# Mutating a minibinder against proteasome subunit beta

The target was proteasome subunit beta: MEANTRSTGRLPAAFLTPGSSSFMDFLGEHQPEMLPGNRQLPPVQGVIEAPHGTTIVAVTFPGGVVLAGDRRATMGNMIAQRDIEKVFPADEYSAVGIAGTAGLAVEMVKLFQLELEHFEKVEGAQLSLEGKANRLSTMIRSNLGMAMQGLAVVPLFAGYDVDRGRGRIFSYDVTGGRSEERHFATTGSGSVFARGAMKKLFRDDLTEEQATTLVVQALYDAADDDSATGGPDVARRIYPIITVITEDGFRRLGEDEAAELAGSVLQARLEQPDGPRAALL

The starting minibinder was: SETFKDKLFKILKDAFPNITKEEIDEVVDEVYNLVKESFGDDVPEKEIDYFLDEVKIYLMMAHIENMIHNQ

Co-folded model of the target and the binder:
Amino acid sequence: MEANTRSTGRLPAAFLTPGSSSFMDFLGEHQPEMLPGNRQLPPVQGVIEAPHGTTIVAVTFPGGVVLAGDRRATMGNMIAQRDIEKVFPADEYSAVGIAGTAGLAVEMVKLFQLELEHFEKVEGAQLSLEGKANRLSTMIRSNLGMAMQGLAVVPLFAGYDVDRGRGRIFSYDVTGGRSEERHFATTGSGSVFARGAMKKLFRDDLTEEQATTLVVQALYDAADDDSATGGPDVARRIYPIITVITEDGFRRLGEDEAAELAGSVLQARLEQPDGPRAALL
Amino acid sequence: SETFKDKLFKILKDAFPNITKEEIDEVVDEVYNLVKESFGDDVPEKEIDYFLDEVKIYLMMAHIENMIHNQ
Repeated sequence: MEANTRSTGRLPAAFLTPGSSSFMDFLGEHQPEMLPGNRQLPPVQGVIEAPHGTTIVAVTFPGGVVLAGDRRATMGNMIAQRDIEKVFPADEYSAVGIAGTAGLAVEMVKLFQLELEHFEKVEGAQLSLEGKANRLSTMIRSNLGMAMQGLAVVPLFAGYDVDRGRGRIFSYDVTGGRSEERHFATTGSGSVFARGAMKKLFRDDLTEEQATTLVVQALYDAADDDSATGGPDVARRIYPIITVITEDGFRRLGEDEAAELAGSVLQARLEQPDGPRAALL
Repeated sequence: SETFKDKLFKILKDAFPNITKEEIDEVVDEVYNLVKESFGDDVPEKEIDYFLDEVKIYLMMAHIENMIHNQ
């Protein structure tokens, strides 16, 4: 089916019926075959290959939450891209980590952003953070569930809960099942390695700087053990995407700030290649 | 009114970059005339904005579905 209107030349008359207040209700009453999930779609091609190659991490701290991701996309034994973005703002107080092929992740994020903006316009208020997390679950369960299967990793969702005054993290499975993570979460091909690091480094009293350092350490460990996860690339100036969400909203660390942070971790790794040591007891 | 036409034009052009200006203008004029005929001149701006947002959401969902199922 083509989304191009060239073959039709105009919108169906059903879109023009007076009194409709919702386009989806309008379609349900007048053109139910056009509803998402009812459209006749061609068979899936081999367009969505598996690569893979993603580590996305999140950690809470008293002032908020950090969400970060590596930059590599891999196809087979080869690096397909060195600088992909896997972490995006969802709105002013939330962000999503998601990766996929051929720009699919970017388009899914754009749809999520649009749905959050639309809700705010209609209701005159933002969804609660839980409501945003539920909306993402709904996108995964809906007719877009096929799209989520083509992504390299299921999403992580993180934000600052203004009502509760703290950062929160939500993880998902491929069916749209949602869980809240108390302290930290990881997803992607390198997730088990990153999680191991985070278990040793997490503390309840992290500063923002410590939390951003912790995610860089975790991503470094993932890159060290997972060939599909990219480490810092000093020569090309390609560093993890690091985002921080606090009561002041979403902030992405700039290139110079990320370079300085990654440089500090690399410098320490010159002395201790396996990273900071934890006490045995 | 004229804001509606401009907004709908942008949405259609973004979604269908190969559509001709004449085709877009024809659709926009049809929709505008029907809205005006049905609601008169006083259609609330909010209702127009809600409708246009939902058209954008539908077009984006269709685009993503096509990315999965096509080249």

All structures and binding effects described here were predicted by computation, not measured.

## The binder's helices and the target's Phe23 and His118

Following Phe16Tyr + Ile19Leu + Asn66Trp, the binder was predicted to bind far more weakly than the starting design, which remained the incumbent. Binder Phe16 had rested on target Ala3, binder Asn66 had grazed target Arg39, and binder Ile19 had lacked a steady partner. The variant could not be placed reliably, and those sparse contacts did not explain why.

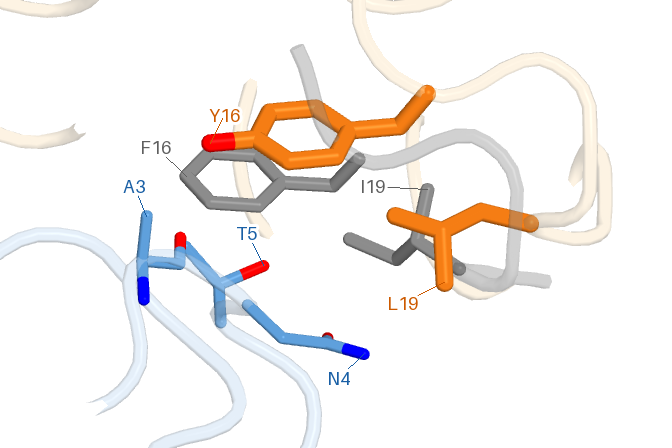
Phe16Tyr and Ile19Leu are overlaid on the earlier pose near target Ala3, Asn4 and Thr5, with old side chains gray, new ones orange and target residues blue. Throughout, dashed lines are the polar contacts of just the one model drawn; a bond that most other predictions lack is treated as absent in the text.

The predicted change in binding for Glu30Met + Glu54Arg + Asn70Arg was a large decrease. No convincing complex formed. Binder Glu30 and Asn70 had only brushed the target, but Glu54, in helix 3, had hydrogen-bonded to target Ser22, His118 and the Phe23 backbone. Replacing that acceptor with a positively charged donor was the likeliest cause, though it was not tested alone.

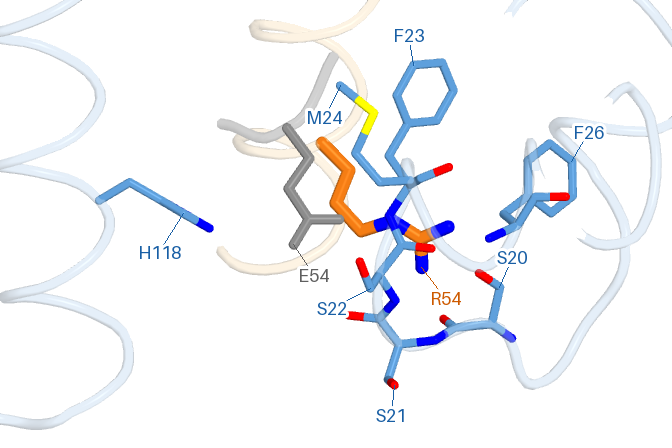
Glu54Arg is overlaid on the earlier pose beside target Ser22, Phe23 and His118.

When Tyr50Ile was tried, modelled binding rose, and the variant became the incumbent. Like tyrosine, isoleucine at this helix 3 position lay against target Lys121 and Val122. The binder shifted, adding contacts with target Leu104, Leu111 and Leu114, while binder Asp53 lost its hydrogen bond to target His118. The smaller side chain may have let the helix settle against those leucines.

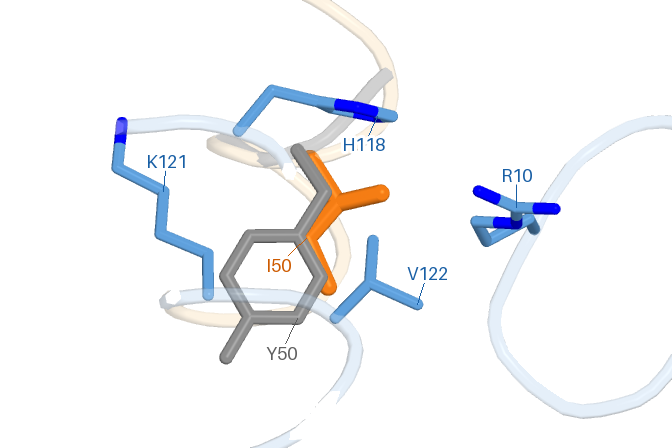
Tyr50Ile is shown near target His118, Lys121 and Val122, with the old binder overlaid on the new pose.

Phe51Glu made what was likely a far poorer binder than the incumbent, by prediction. The helix 3 ring had nestled against target Leu11 and Phe15, and without it no dependable pose emerged. A carboxylate was probably too costly to strip of water in this greasy patch.

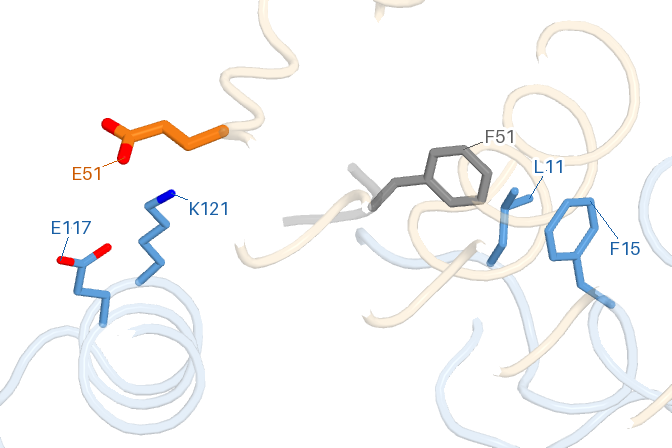
Phe51Glu is overlaid on the earlier pose near target Leu11 and Phe15.

Introducing Glu30Ile + Ile50Ser + Tyr58Ile was predicted to weaken binding greatly. Binder Glu30 had touched target Ser22, and binder Ile50 had met target Lys121 and Val122. Binder Tyr58 had lain among target Leu16, Phe23, Met24, Leu27 and Pro36, hydrogen-bonding to the Met34 backbone. With all these sites altered and no trustworthy pose, the loss could not be assigned to one mutation.

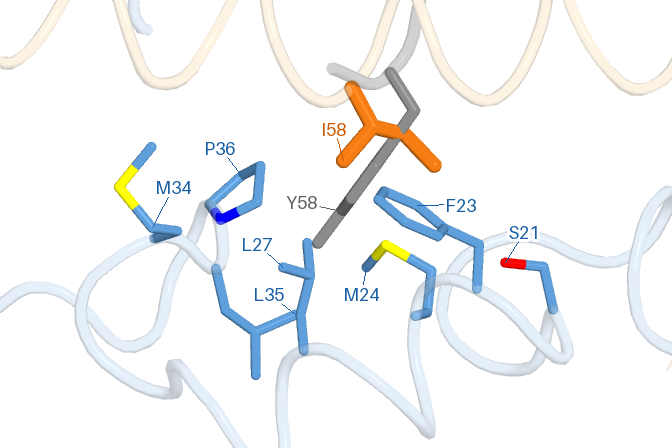
Tyr58Ile is shown among target Phe23, Met24, Leu27, Met34 and Pro36.

## Along the binder's helix 3

The Phe16Met + Leu59His + Met60Gln variant, built from the incumbent, was computed to bind about equally well and was not kept. In a shifted pose, binder Met16 retained only target Met34 among the ring's partners, and binder His59 lost the leucine's contact with target Phe23. Binder Gln60 still lay along target Lys110 and Leu111, reached Leu114 and hydrogen-bonded to Glu107. Gains and losses may have cancelled.

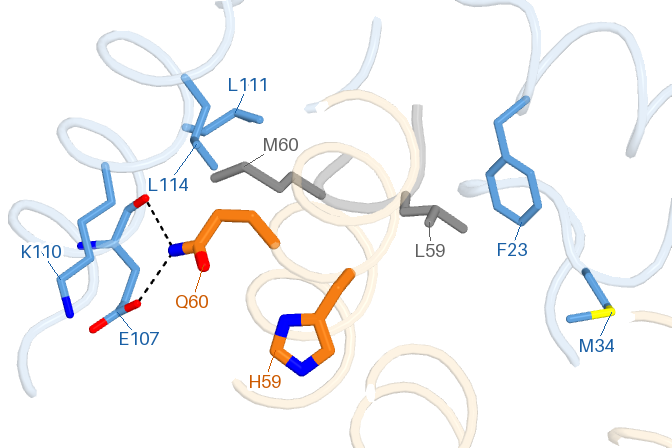
Met60Gln and Leu59His are shown with target Phe23, Glu107, Lys110, Leu111 and Leu114.

After Glu47Ser, the binder was predicted to bind more weakly. Glu47, early in helix 3, had made no steady contact, whereas serine touched target Leu11. Elsewhere, binder Ile57 parted from target Leu111. This small exchange did not clearly explain the decline.

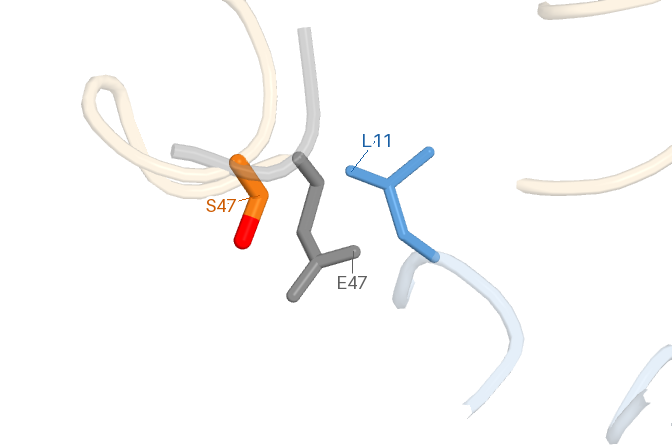
Glu47Ser is shown near target Leu11, with the old binder overlaid on the new pose.

For Leu59Ile, the computed change in binding was essentially none, so the incumbent stayed. Leucine had leaned on target Phe23, while isoleucine only skimmed target Met34. Binder Gln71 gained a hydrogen bond to target Thr101, and binder Asp53 lost touch with target Leu114. The leucine's contact appeared dispensable.

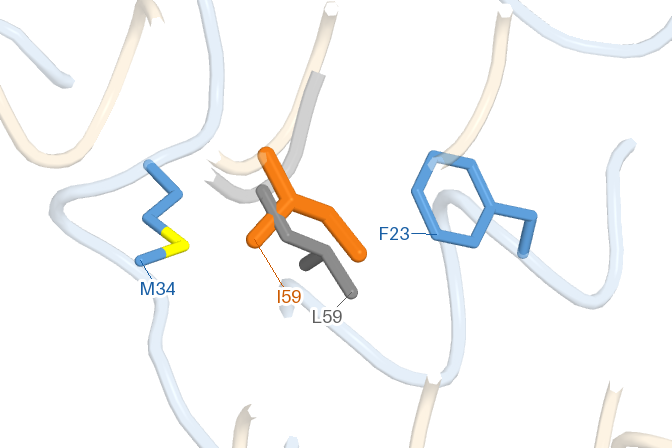
Leu59Ile is shown beside target Phe23 and Met34.

Asp53Pro was tried next, and modelled binding dropped sharply. The aspartate had lain against target Leu114 and His118 and formed a salt bridge with target Lys121. Proline has neither that charge nor the backbone amide hydrogen a helix uses, and either deficit might explain why the variant found no reliable pose.

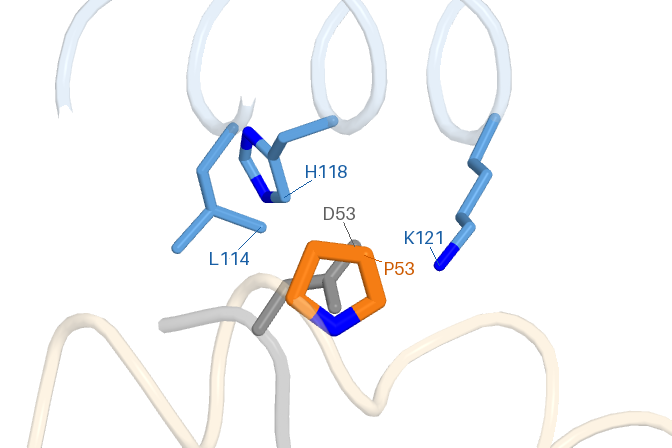
Asp53Pro is overlaid on the earlier pose beside target Leu114, His118 and Lys121.

## The target surface from Phe23 to Pro36

Lys5Pro gave what was expected to be a far better binder than the incumbent, and replaced it. Lysine had had no steady partner, but proline sat against target Phe26. The pose shifted, bringing binder Phe9 onto target Phe26, Leu27 and His30. Proline is generally tolerated near the start of a helix, and here it may have helped helix 1 engage this largely hydrophobic surface.

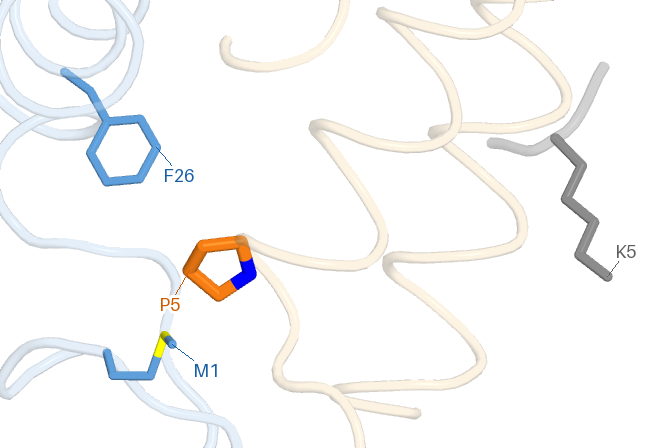
Lys5Pro is shown near target Met1 and Phe26, with the old binder overlaid on the new pose.

With Phe16Met + Glu37Lys + Tyr58Leu introduced, binding was predicted to improve, and all three were carried forward. Binder Met16 kept target Met34 but lost Arg39, while binder position 37, in helix 2, still made no steady contact. Binder Leu58 held target Phe23, Met24, Leu27 and Pro36 but gave up Met34, backbone hydrogen bond included. Binder Asp53 regained its hydrogen bond to target His118. The tyrosine hydroxyl thus seemed unnecessary, although no single mutation could be credited.

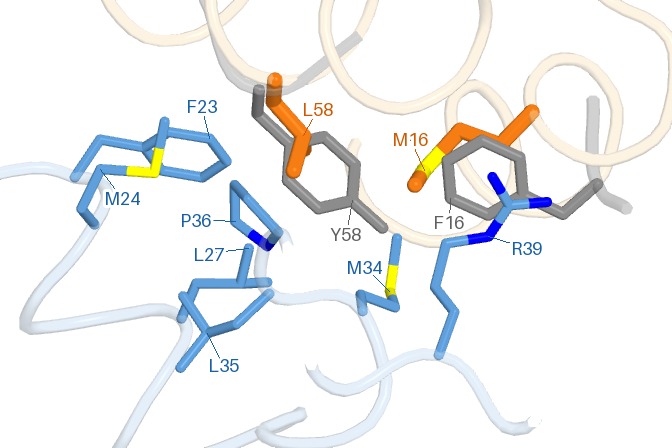
Tyr58Leu and Phe16Met are shown among target Phe23, Met24, Leu27, Met34 and Pro36.

## The polar site at target Ser22 and His118

Built from this new incumbent, the Glu54Phe variant was predicted to be much the weaker binder. The ring touched target Phe15, Ser20, Phe23 and His118, but the glutamate's hydrogen bonds to target Ser22, His118 and the Phe23 backbone disappeared. Binder Pro5 also left target Phe26. Added packing apparently could not compensate for leaving those polar groups without their partner.

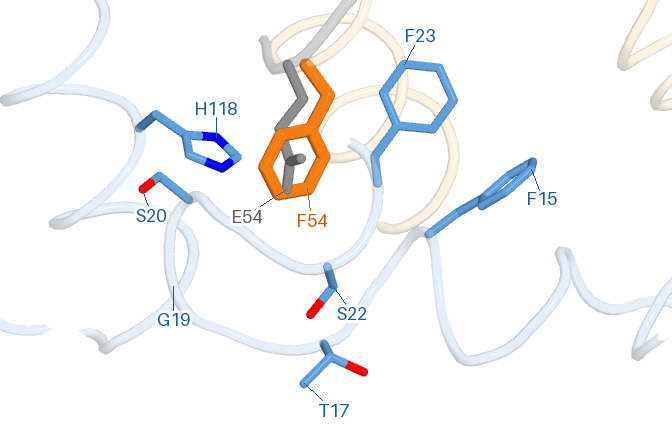
Glu54Phe is shown with target Phe15, Ser20, Ser22, Phe23 and His118.

Following Glu47Gln + Glu54Met + Val55Ile, the binder was modelled as binding far more weakly. Binder Gln47 lost the contact that glutamate had by then made with target Leu16, while binder Ile55 kept target Phe23. Binder Met54 touched target Leu11 and His118 but made no hydrogen bonds. Their loss was the probable cause, as with phenylalanine, though the other mutations may have contributed.

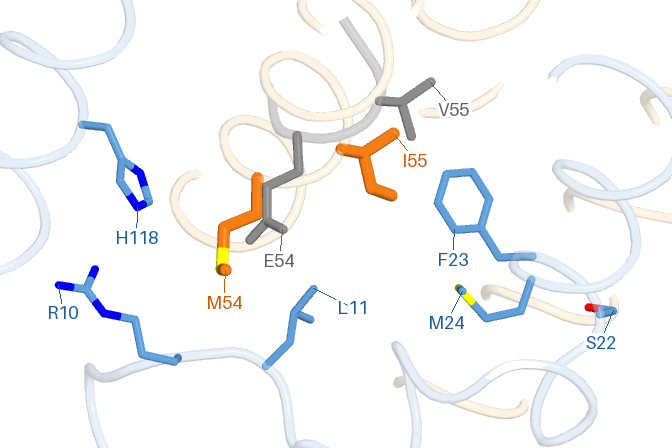
Glu54Met and Val55Ile are shown near target Leu11, Ser22, Phe23 and His118.

## The binder's helix 3 and the loop before it

The computed effect of Phe51Thr + Ile64Glu + Glu65Met was a steep decrease in binding. The variant had no credible pose. Binder Phe51 had covered target Phe15 and Phe23, and binder Ile64 had fitted against target Glu107, Met108 and Leu111. Binder Glu65 had formed a salt bridge with target Arg39 and a hydrogen bond to the Gly37 backbone. Losing the ring, setting one acid beside another or breaking the salt bridge could each have mattered.

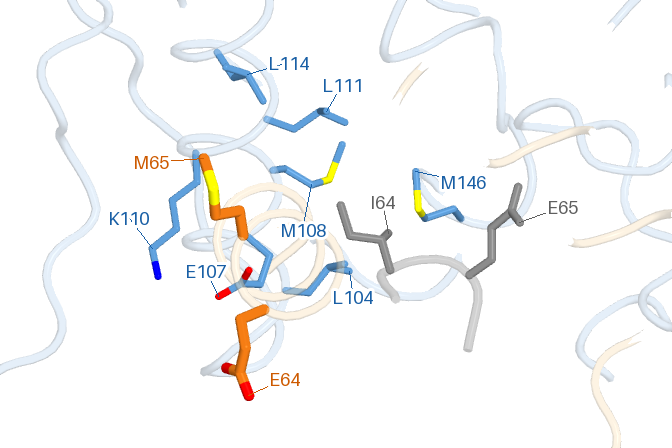
Ile64Glu and Glu65Met are overlaid on the earlier pose, with target Glu107, Met108 and Leu111.

When Val43Ala was tried, predicted binding fell steeply. This loop valine had rested on target Arg10 and Leu11, whereas alanine made no steady contact. The binder shifted, and although its Lys21 gained a salt bridge to target Glu107, its Pro5 and Phe9 both left target Phe26. The valine may have helped hold the whole binder in position.

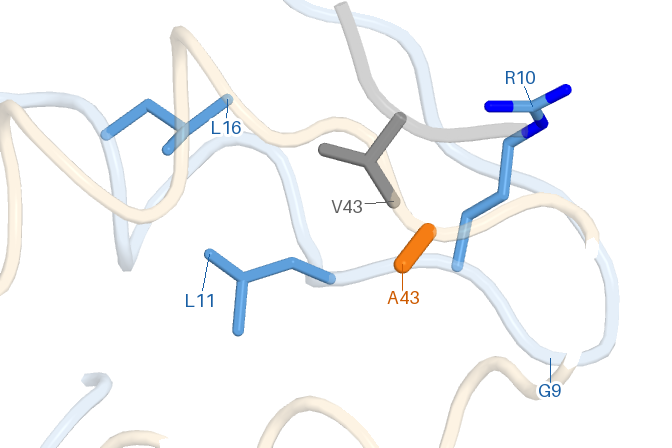
Val43Ala is shown beside target Gly9, Arg10, Leu11 and Leu16.

## The interface as a whole

The best design, predicted to bind far better than the start and with a confidently modelled interface, carried Lys5Pro + Phe16Met + Glu37Lys + Tyr50Ile + Tyr58Leu: SETFPDKLFKILKDAMPNITKEEIDEVVDEVYNLVKKSFGDDVPEKEIDIFLDEVKILLMMAHIENMIHNQ

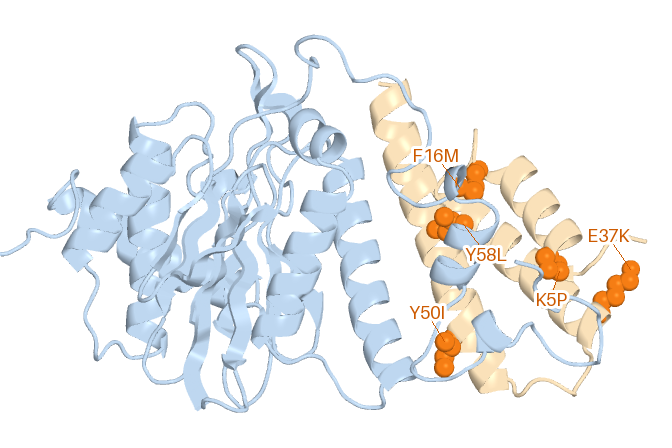
The final complex is shown with the target pale blue, the binder pale orange and side chains that differ from the start as orange spheres.

The predictions favored an interface carried by binder helix 3, with acidic side chains at specific polar sites. The clearest was binder Glu54, facing target Ser22, His118 and the Phe23 backbone. Binder Asp53 and Glu65 paired with target Lys121 and Arg39 respectively, though neither charge was tested cleanly.

Around these, the predictions favored hydrophobic binder residues: a ring at 51 against target Phe15 and Phe23, and isoleucine over tyrosine at 50. Binder Leu58 and Ile64 also occupied hydrophobic sites, but were varied only in combinations. Beyond helix 3, the models preferred binder Pro5 and Phe9 on target Phe26, and binder Val43 on target Arg10 and Leu11. Binder position 59 appeared tolerant.

The predictions argued against trading the hydrogen bonds of binder Glu54 for bulk, putting an acid at 51, placing proline at 53, replacing Glu47 with serine, or trimming Val43 to alanine.